The target was urease subunit gamma from Streptococcus salivarius.

Target sequence: MQLTMREQEKMMISLAAMIAQRRKDKGIKLNHPEAVALITDYVLEGAREGKTVAQLMDEARNLLTREDVMEGIAEMIPMIQVEATFTDSTKLVTVHDPIQ

Starting nanobody, numbered sequentially along the chain: EVQLVESGGGVVQPGGSLRLSCAASGFTSELQFEYWYRQAAGIERELIASIFNTTISVYVKSVKGRFTISRDNSENTMYLQMNSLRAEDTGLYYCAKFSEFFSDSPLPLISQIDYWGQGTLVTVSS

Predicted structure:
Amino acid sequence: MQLTMREQEKMMISLAAMIAQRRKDKGIKLNHPEAVALITDYVLEGAREGKTVAQLMDEARNLLTREDVMEGIAEMIPMIQVEATFTDSTKLVTVHDPIQ
Amino acid sequence: EVQLVESGGGVVQPGGSLRLSCAASGFTSELQFEYWYRQAAGIERELIASIFNTTISVYVKSVKGRFTISRDNSENTMYLQMNSLRAEDTGLYYCAKFSEFFSDSPLPLISQIDYWGQGTLVTVSS
């Protein structure tokens, strides 16, 4: 395999997010790793799309509600930090209380 | 042989800092969520932070803003930097790994953790 470790983790996150989105669309409540993957993938893709850190910090809070996740998951994820590559540099995106 | 070894625990005053380490050996892959749990006397182990490689870190409410989880891939070691320590942070701190990633498993429950370390004791006392 010619993928770097970072490329492999991004592929894993992307696949996990696609599975999680499919489950959410069916009305299946998401677990901890599924919720994290959806939020993370949004940030990673948004950085590639040219969105700013400020845009992503705000927009990522609109992906999931408490009804989308299993009981207790929102309280387990009060803060997620995602290292994302933007066009000019790698930056840390912090999303507070992403599950409303 | 797969092993997790915690270190860095000790006695510290309130407001102090400690850095915990979790050294891993015998693992063939680094693409897993890794966790810090803690256990106070008479209480079940509780999740406090998780990390996925160097990309994702997640913190519970009681430690956000005070603790930082990080990872050194070259040393295959996870760290927990604990700042602004309080008496209620006293307990036995465990690192853990979960081998399945997003399969049909619902949550990273204690019963689903594949590998635990032996724990390192943190005591915060005035």

All structures and outcomes described here were predicted by computation, and none was measured in an experiment.

The first mutant combined p.Ser57Leu in CDR2 with p.Ser103Asp in CDR3 and was disfavored by the calculation. Binder Ser57 had held target Gln81 through backbone pairing and a further hydrogen bond, while binder Ser103 had only grazed target Arg23. The mutant could not be placed reliably, so contacts offered no explanation. The starting nanobody remained the working design.

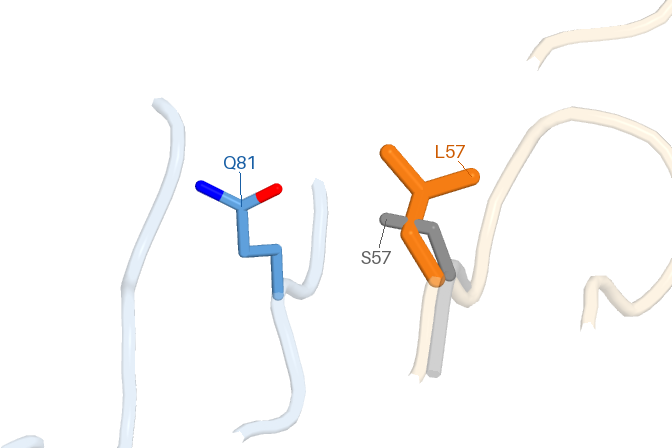
The p.Ser57Leu swap beside target Gln81, with the old side chain in gray, the new one in orange and the target in blue. These views use one predicted model apiece and draw its polar contacts as dashes; some don't hold up in repeat predictions, and the text doesn't count them.

With p.Ser103Asp and p.Ser105Gln, the modelled interface deteriorated. Binder Ser105 had made a backbone hydrogen bond to target Asn31, but the mutant's position was too uncertain to assign new contacts. Its sharing of binder Asp103 with the previous mutant cast suspicion on that residue, although the swap was never tested alone.

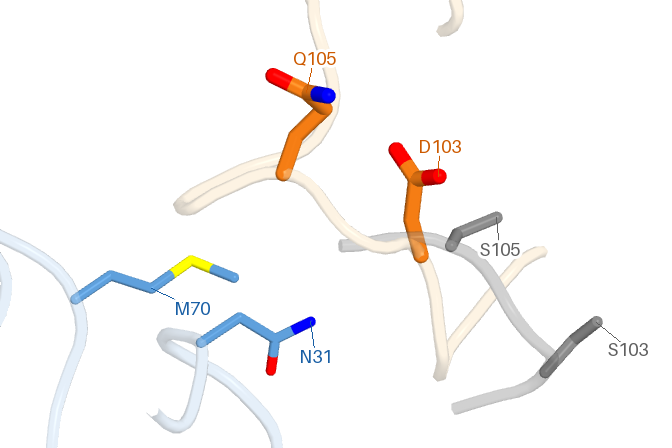
The p.Ser103Asp and p.Ser105Gln swaps near target Asn31 and Met70, with the old binder superposed on the new pose.

The pairing of p.Thr55Ile with p.Gln112Met was strongly favored. Binder Thr55 had hydrogen-bonded to target Arg6 and Glu9. Isoleucine instead packed against both, reached target Leu44 and kept the backbone bond to target Glu83. Binder Met112 settled on target Pro33, whereas glutamine had lacked a stable partner, and binder Leu109 gained target His32 and Met76 as some other CDR3 contacts lapsed. Charged side chains have hydrocarbon stems that can support nonpolar packing, so better burial plausibly contributed at both swapped sites. Both swaps entered the working design.

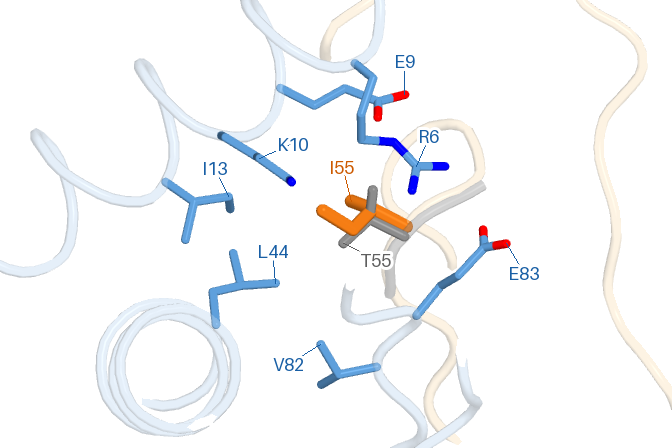
The p.Thr55Ile swap among target Arg6, Glu9, Leu44 and Glu83.

A mutant carrying p.Phe33Met, p.Val58Thr and p.Pro108Thr was strongly disfavored. In CDR1, binder Phe33 had covered target Pro33 and Val36, but methionine made only glancing contact. Binder Val58 had met target Val36, Ile77 and Ile80, of which threonine retained only Ile80, and binder Thr108 lost proline's faint contact with target Met70. Thinner coverage around target Val36 may have been the cost.

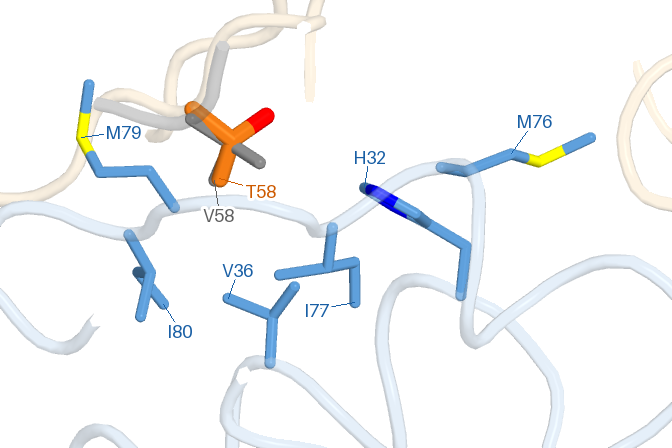
The p.Val58Thr swap facing target Val36, Ile77 and Ile80.

On its own, p.Ile55Asn caused the modelled interface to deteriorate sharply. Binder Ile55 had rested against target Arg6, Glu9 and Leu44, and with asparagine no dependable arrangement of the complex emerged. Because the two side chains are similar in size, the result suggested that nonpolar character mattered here.

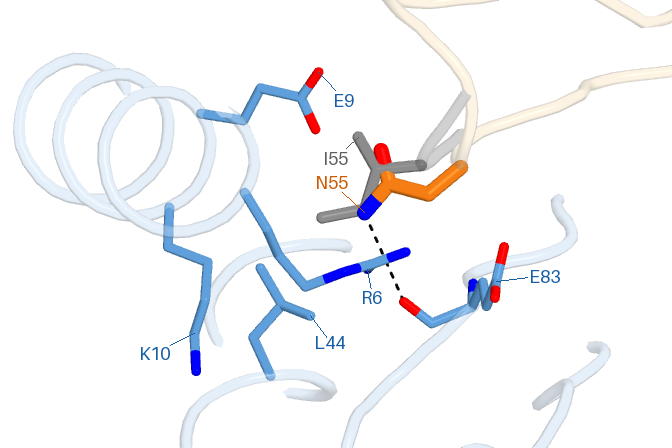
The p.Ile55Asn swap near target Arg6, Glu9, Leu44 and Glu83.

Together, p.Asn53Leu, p.Ser57Ala and p.Ser103Pro left the modelled interface about as good as before and were not retained. Binder Leu53 exchanged asparagine's hydrogen bond to target Glu9 for packing on target Met5 and Glu9. Binder Ala57 kept only the backbone bond to target Gln81. Binder Pro103 preserved serine's backbone bond to target Asn31 and added contact with target Pro33. New packing may have offset the lost polar bonds.

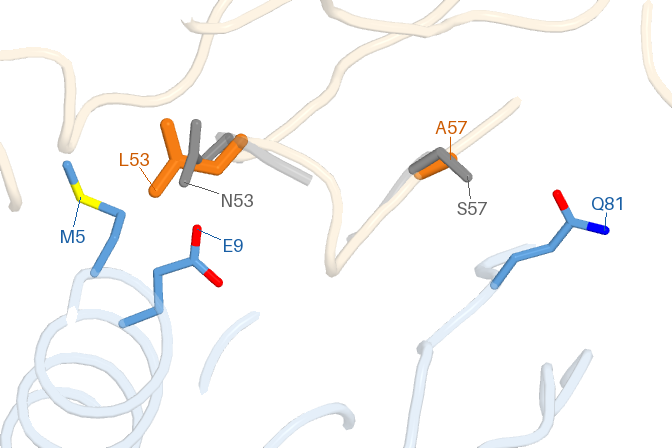
The p.Ser57Ala and p.Asn53Leu swaps with target Met5, Glu9 and Gln81.

The calculation strongly disfavored p.Ser103Pro alone. Proline again kept the bond to target Asn31 and reached target Pro33, but amid other shifts binder Leu47, Ile56 and Phe98 lost target Met76, Ile80 and Pro33, respectively. A stiffer CDR3 might have disturbed the wider fit, though the contacts did not establish why the preceding combination had tolerated it.

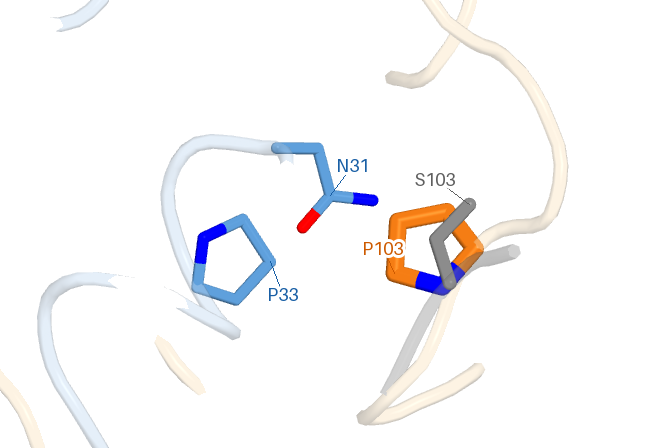
The p.Ser103Pro swap beside target Asn31 and Pro33.

When p.Phe52Leu, p.Asn53Leu and p.Ser105Glu were combined, the modelled interface deteriorated markedly. Binder Phe52 had leaned on target Glu9 and Ile13, whereas leucine only brushed Ile13. Binder Leu53 met target Glu9 and Met12 without a hydrogen bond, and binder Glu105, like serine, stayed at the fringe near target Asn31 and Met70. Altering adjacent CDR2 residues may have loosened the fit around target Glu9, but no single swap could be blamed.

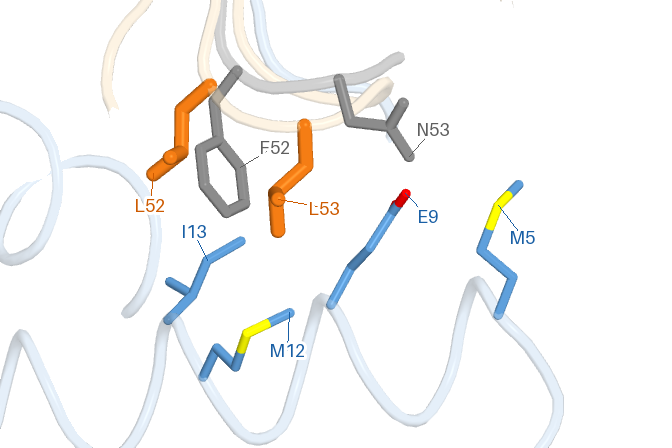
The p.Asn53Leu and p.Phe52Leu swaps facing target Met5, Glu9, Met12 and Ile13.

The set p.Glu30Leu, p.Phe33Met and p.Ser57Ala was neither favored nor disfavored, and the working design stood. Binder residue 30 scarcely reached target Met5 in either form, and binder Ala57 maintained backbone pairing with target Gln81. Binder Met33 gave up the ring's packing on target Pro33 and Val36, perhaps compensated by binder Phe102 gaining target Pro33 and Ala37.

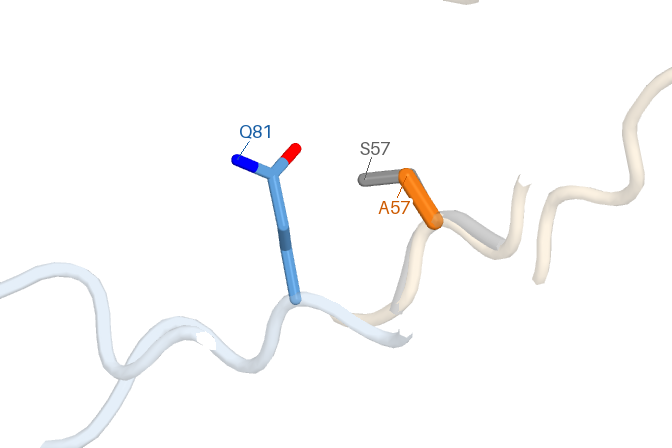
The p.Ser57Ala swap next to target Gln81.

Introducing p.Asn53Leu, p.Ile56Thr and p.Pro108Ser made little net difference, and the mutant was set aside. Binder Ile56 had contacted target Ile13, Val36, Thr40 and Ile80. Threonine hydrogen-bonded to target Thr40 while packing on target Ile80 and Val82. Binder Leu53 made the opposite trade, losing the bond to target Glu9 while spreading onto target Met12 and Ile13, so the effects may have cancelled. Binder residue 108 remained peripheral.

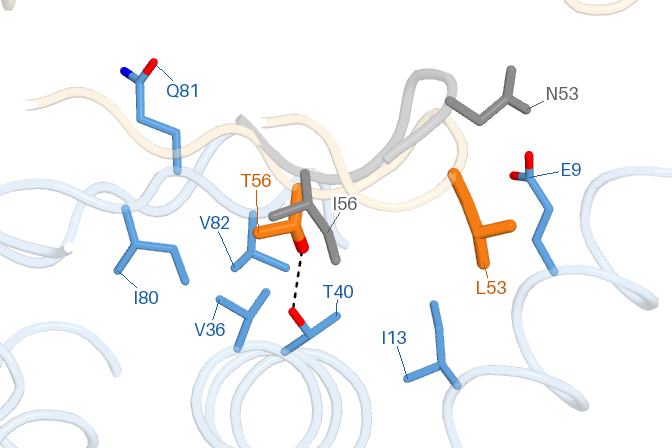
The p.Ile56Thr and p.Asn53Leu swaps with target Glu9, Ile13, Thr40, Ile80 and Val82.

The single swap p.Tyr59His was heavily disfavored. Like tyrosine, histidine packed on target Met79 and paired with its backbone, so the local contacts did not explain the result. Elsewhere, binder Thr54 and Ile55 lost target Arg6, while binder Lys61 gained a salt bridge to target Asp97, hinting at a shift of the whole nanobody.

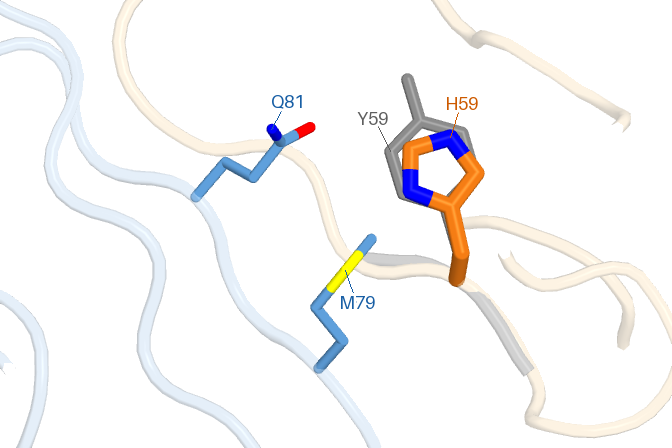
The p.Tyr59His swap beside target Met79 and Gln81.

With p.Ile56Thr, p.Ser57Ala and p.Pro106Gln, the modelled interface improved slightly. Binder Thr56 again replaced some of isoleucine's packing with a hydrogen bond to target Thr40, lying against target Ile80 and Val82. Its hydroxyl and methyl groups seemed suited to this mixed surface, although the gain could not be assigned to one swap. Binder Ala57 kept the backbone bond to target Gln81, and binder Gln106, like proline, only skimmed target Met70. Binder Phe52 moved from target Glu9 toward Val36 and Ala37, and binder framework residue Asn73 bonded to target Glu9. All three swaps were carried forward.

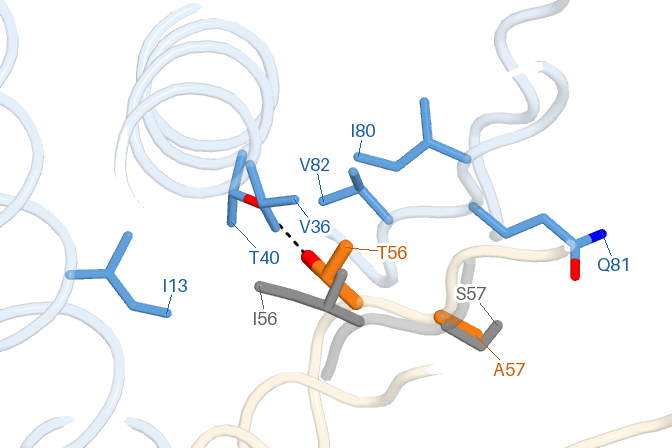
The p.Ile56Thr and p.Ser57Ala swaps near target Thr40, Ile80, Gln81 and Val82.

The calculation disfavored the combination of p.Phe33Ile, p.Thr54Arg and p.Ala57Ser. Binder Ile33 hardly reached target Pro33 and missed Val36, both previously covered by phenylalanine. Binder Thr54 had hydrogen-bonded to target Glu9, whereas arginine made only faint contact despite its complementary charge, possibly because target Arg6 lay nearby. Restoring binder Ser57 added nothing to the backbone bond with target Gln81.

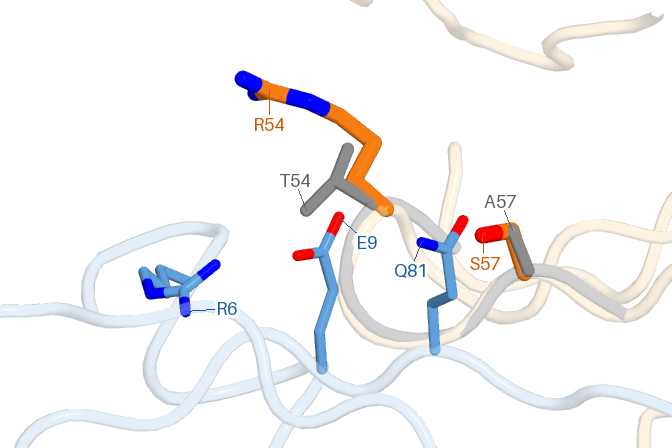
The p.Ala57Ser and p.Thr54Arg swaps with target Arg6, Glu9 and Gln81.

After p.Ile55Thr and p.Ala57Ile, the modelled interface deteriorated greatly. Binder Thr55 kept isoleucine's contacts with target Ile13, Leu44 and Glu83 and added hydrogen bonding to target Glu9, while binder Ile57 still paired with target Gln81. Losses appeared farther along, where binder Tyr59 lost its backbone bond to target Met79 and binder Phe33 and Val58 left target Val36. The extra polar bonding apparently could not make up for frayed strand pairing and packing.

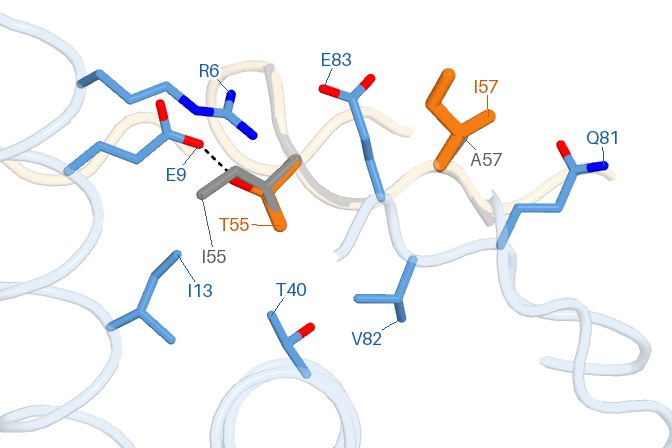
The p.Ile55Thr and p.Ala57Ile swaps near target Glu9, Ile13, Gln81 and Glu83.

A mutant bearing p.Thr56Tyr, p.Phe98Ile and p.Phe101Leu was strongly disfavored. Binder Tyr56 lay on target Val36 and Ile80 but lacked threonine's bond to target Thr40. Both CDR3 phenylalanines had packed against target Pro33. Binder Ile98 now only grazed it, and binder Leu101 met target Met12 and Ala16. Binder Phe33 also lost target Pro33 and Val36. Either the bulk of tyrosine or the uncovering of target Pro33 could have been responsible.

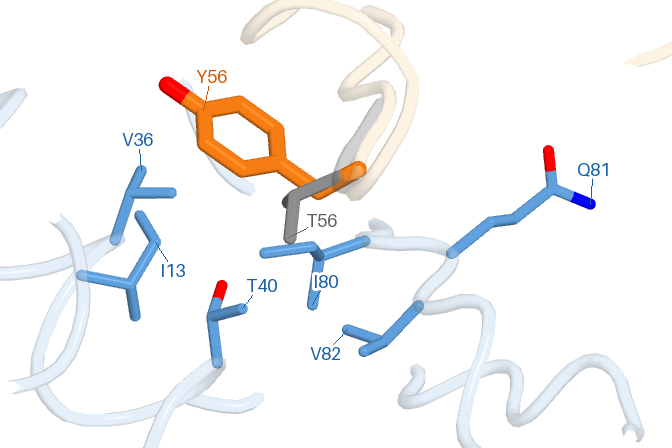
The p.Thr56Tyr swap among target Val36, Thr40, Ile80 and Val82.

Combining p.Glu30Tyr, p.Ile55Lys and p.Met112His made the modelled interface deteriorate. Binder Tyr30 packed on target Met5 and Gln8, where glutamate had made little contact. However, binder Lys55 lost target Ile13 and Leu44, retaining only the backbone bond to target Glu83, and binder His112 lost methionine's hold on target Asn31 and Pro33. The lost packing presumably outweighed the CDR1 gain.

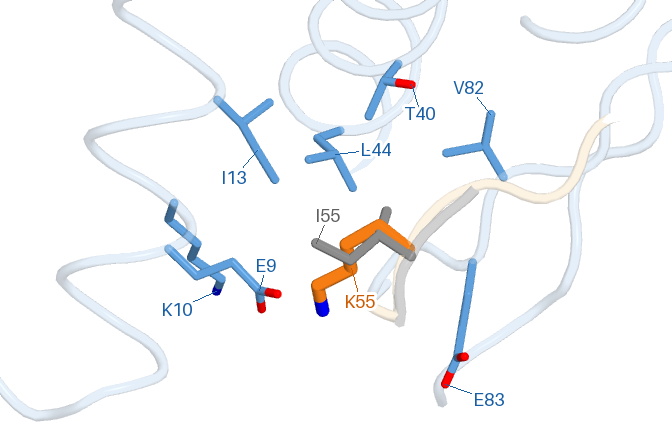
The p.Ile55Lys swap near target Glu9, Ile13, Leu44 and Glu83.

Made alone, p.Phe52Leu was favored by the calculation and joined the working design. Phenylalanine had contacted target Ile13, Val36 and Ala37. Leucine kept the first two and reached target Thr40 in place of Ala37, while binder Leu31 gained target Ile13. The smaller, branched side chain may have fitted better between these helices. The same swap had appeared in a strongly disfavored mutant, so its value probably depended on its neighbors, now including binder Asn53 and Thr56.

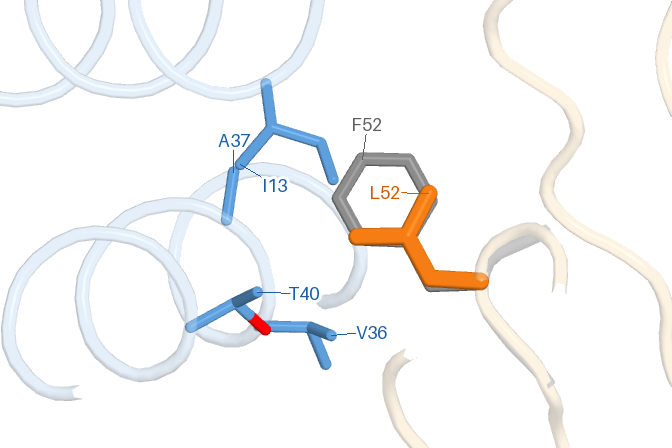
The p.Phe52Leu swap among target Ile13, Val36, Ala37 and Thr40.

The swap p.Val58Thr proved roughly neutral and was not adopted. Threonine, similar to valine in shape, retained target Ile77 and Ile80 but lost target Val36, which binder Thr56 picked up. This sharing of the patch may have made the hydroxyl tolerable.

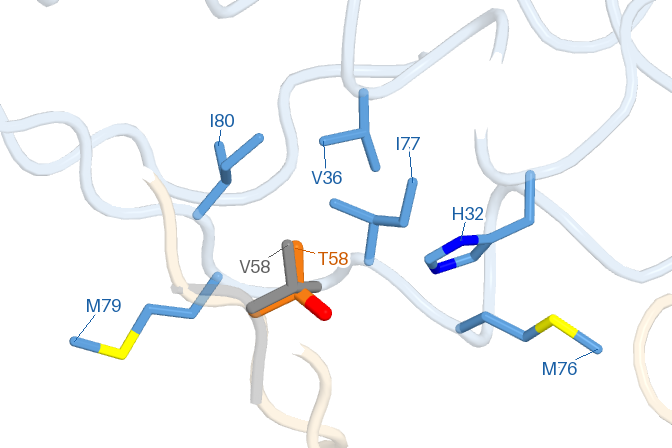
The p.Val58Thr swap beside target Val36, Ile77 and Ile80.

With p.Phe33Met, the modelled interface neither improved nor deteriorated appreciably, and phenylalanine was kept. Unlike in earlier mutants, methionine reproduced the ring's packing on target Pro33 and Val36. Binder Tyr35 gained target His32, while binder Met112 lost target Pro33. A flexible nonpolar chain thus appeared adequate in this setting.

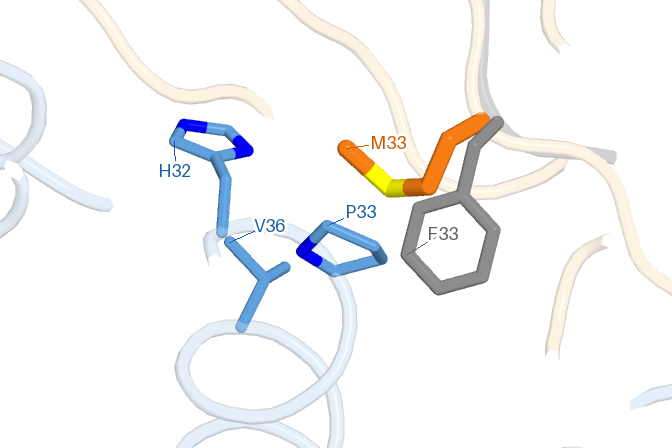
The p.Phe33Met swap facing target His32, Pro33 and Val36.

The best design overall carried p.Phe52Leu, p.Thr55Ile, p.Ile56Thr, p.Ser57Ala, p.Pro106Gln and p.Gln112Met. It was strongly favored over the starting nanobody, and its interface was predicted with confidence.

Final sequence: EVQLVESGGGVVQPGGSLRLSCAASGFTSELQFEYWYRQAAGIERELIASILNTITAVYVKSVKGRFTISRDNSENTMYLQMNSLRAEDTGLYYCAKFSEFFSDSQLPLISMIDYWGQGTLVTVSS

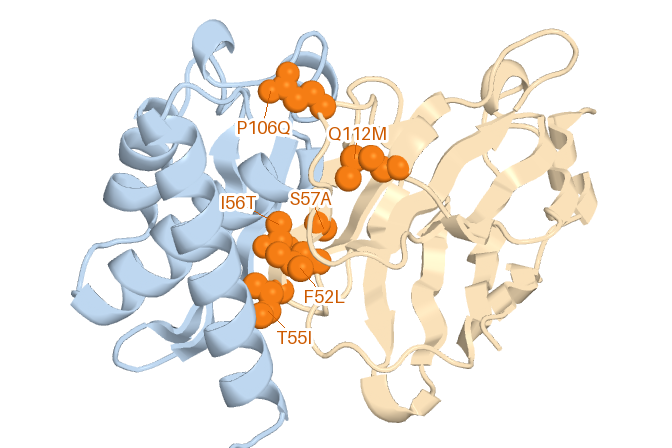
The final complex, with the target in pale blue, the binder in pale orange and side chains that differ from the start as orange spheres.

The predictions favored a binder anchored by CDR2, with the backbone of residues 55, 57 and 59 paired to target Glu83, Gln81 and Met79. The preferred binder side chains were nonpolar Ile55 against target Ile13 and Leu44, compact Leu52 between the helices, and Thr56 bonded to target Thr40. Alanine sufficed at binder position 57, valine or threonine served at 58, and tyrosine was much preferred to histidine at 59. Around this core, binder Phe33, Phe98 and Met112 covered target Pro33, binder Asn53 and Asn73 hydrogen-bonded to target Glu9, and binder Asp104 formed a salt bridge with target Arg23.

The calculations argued against polar or charged residues at binder position 55, against proline alone at 103 and, less certainly, against aspartate at 103, a bulky ring at 56 or the removal of several nonpolar contacts around target Pro33 and Val36 at once. Several swaps fared differently alone and in combination, so these preferences were best read together with the surrounding sequence.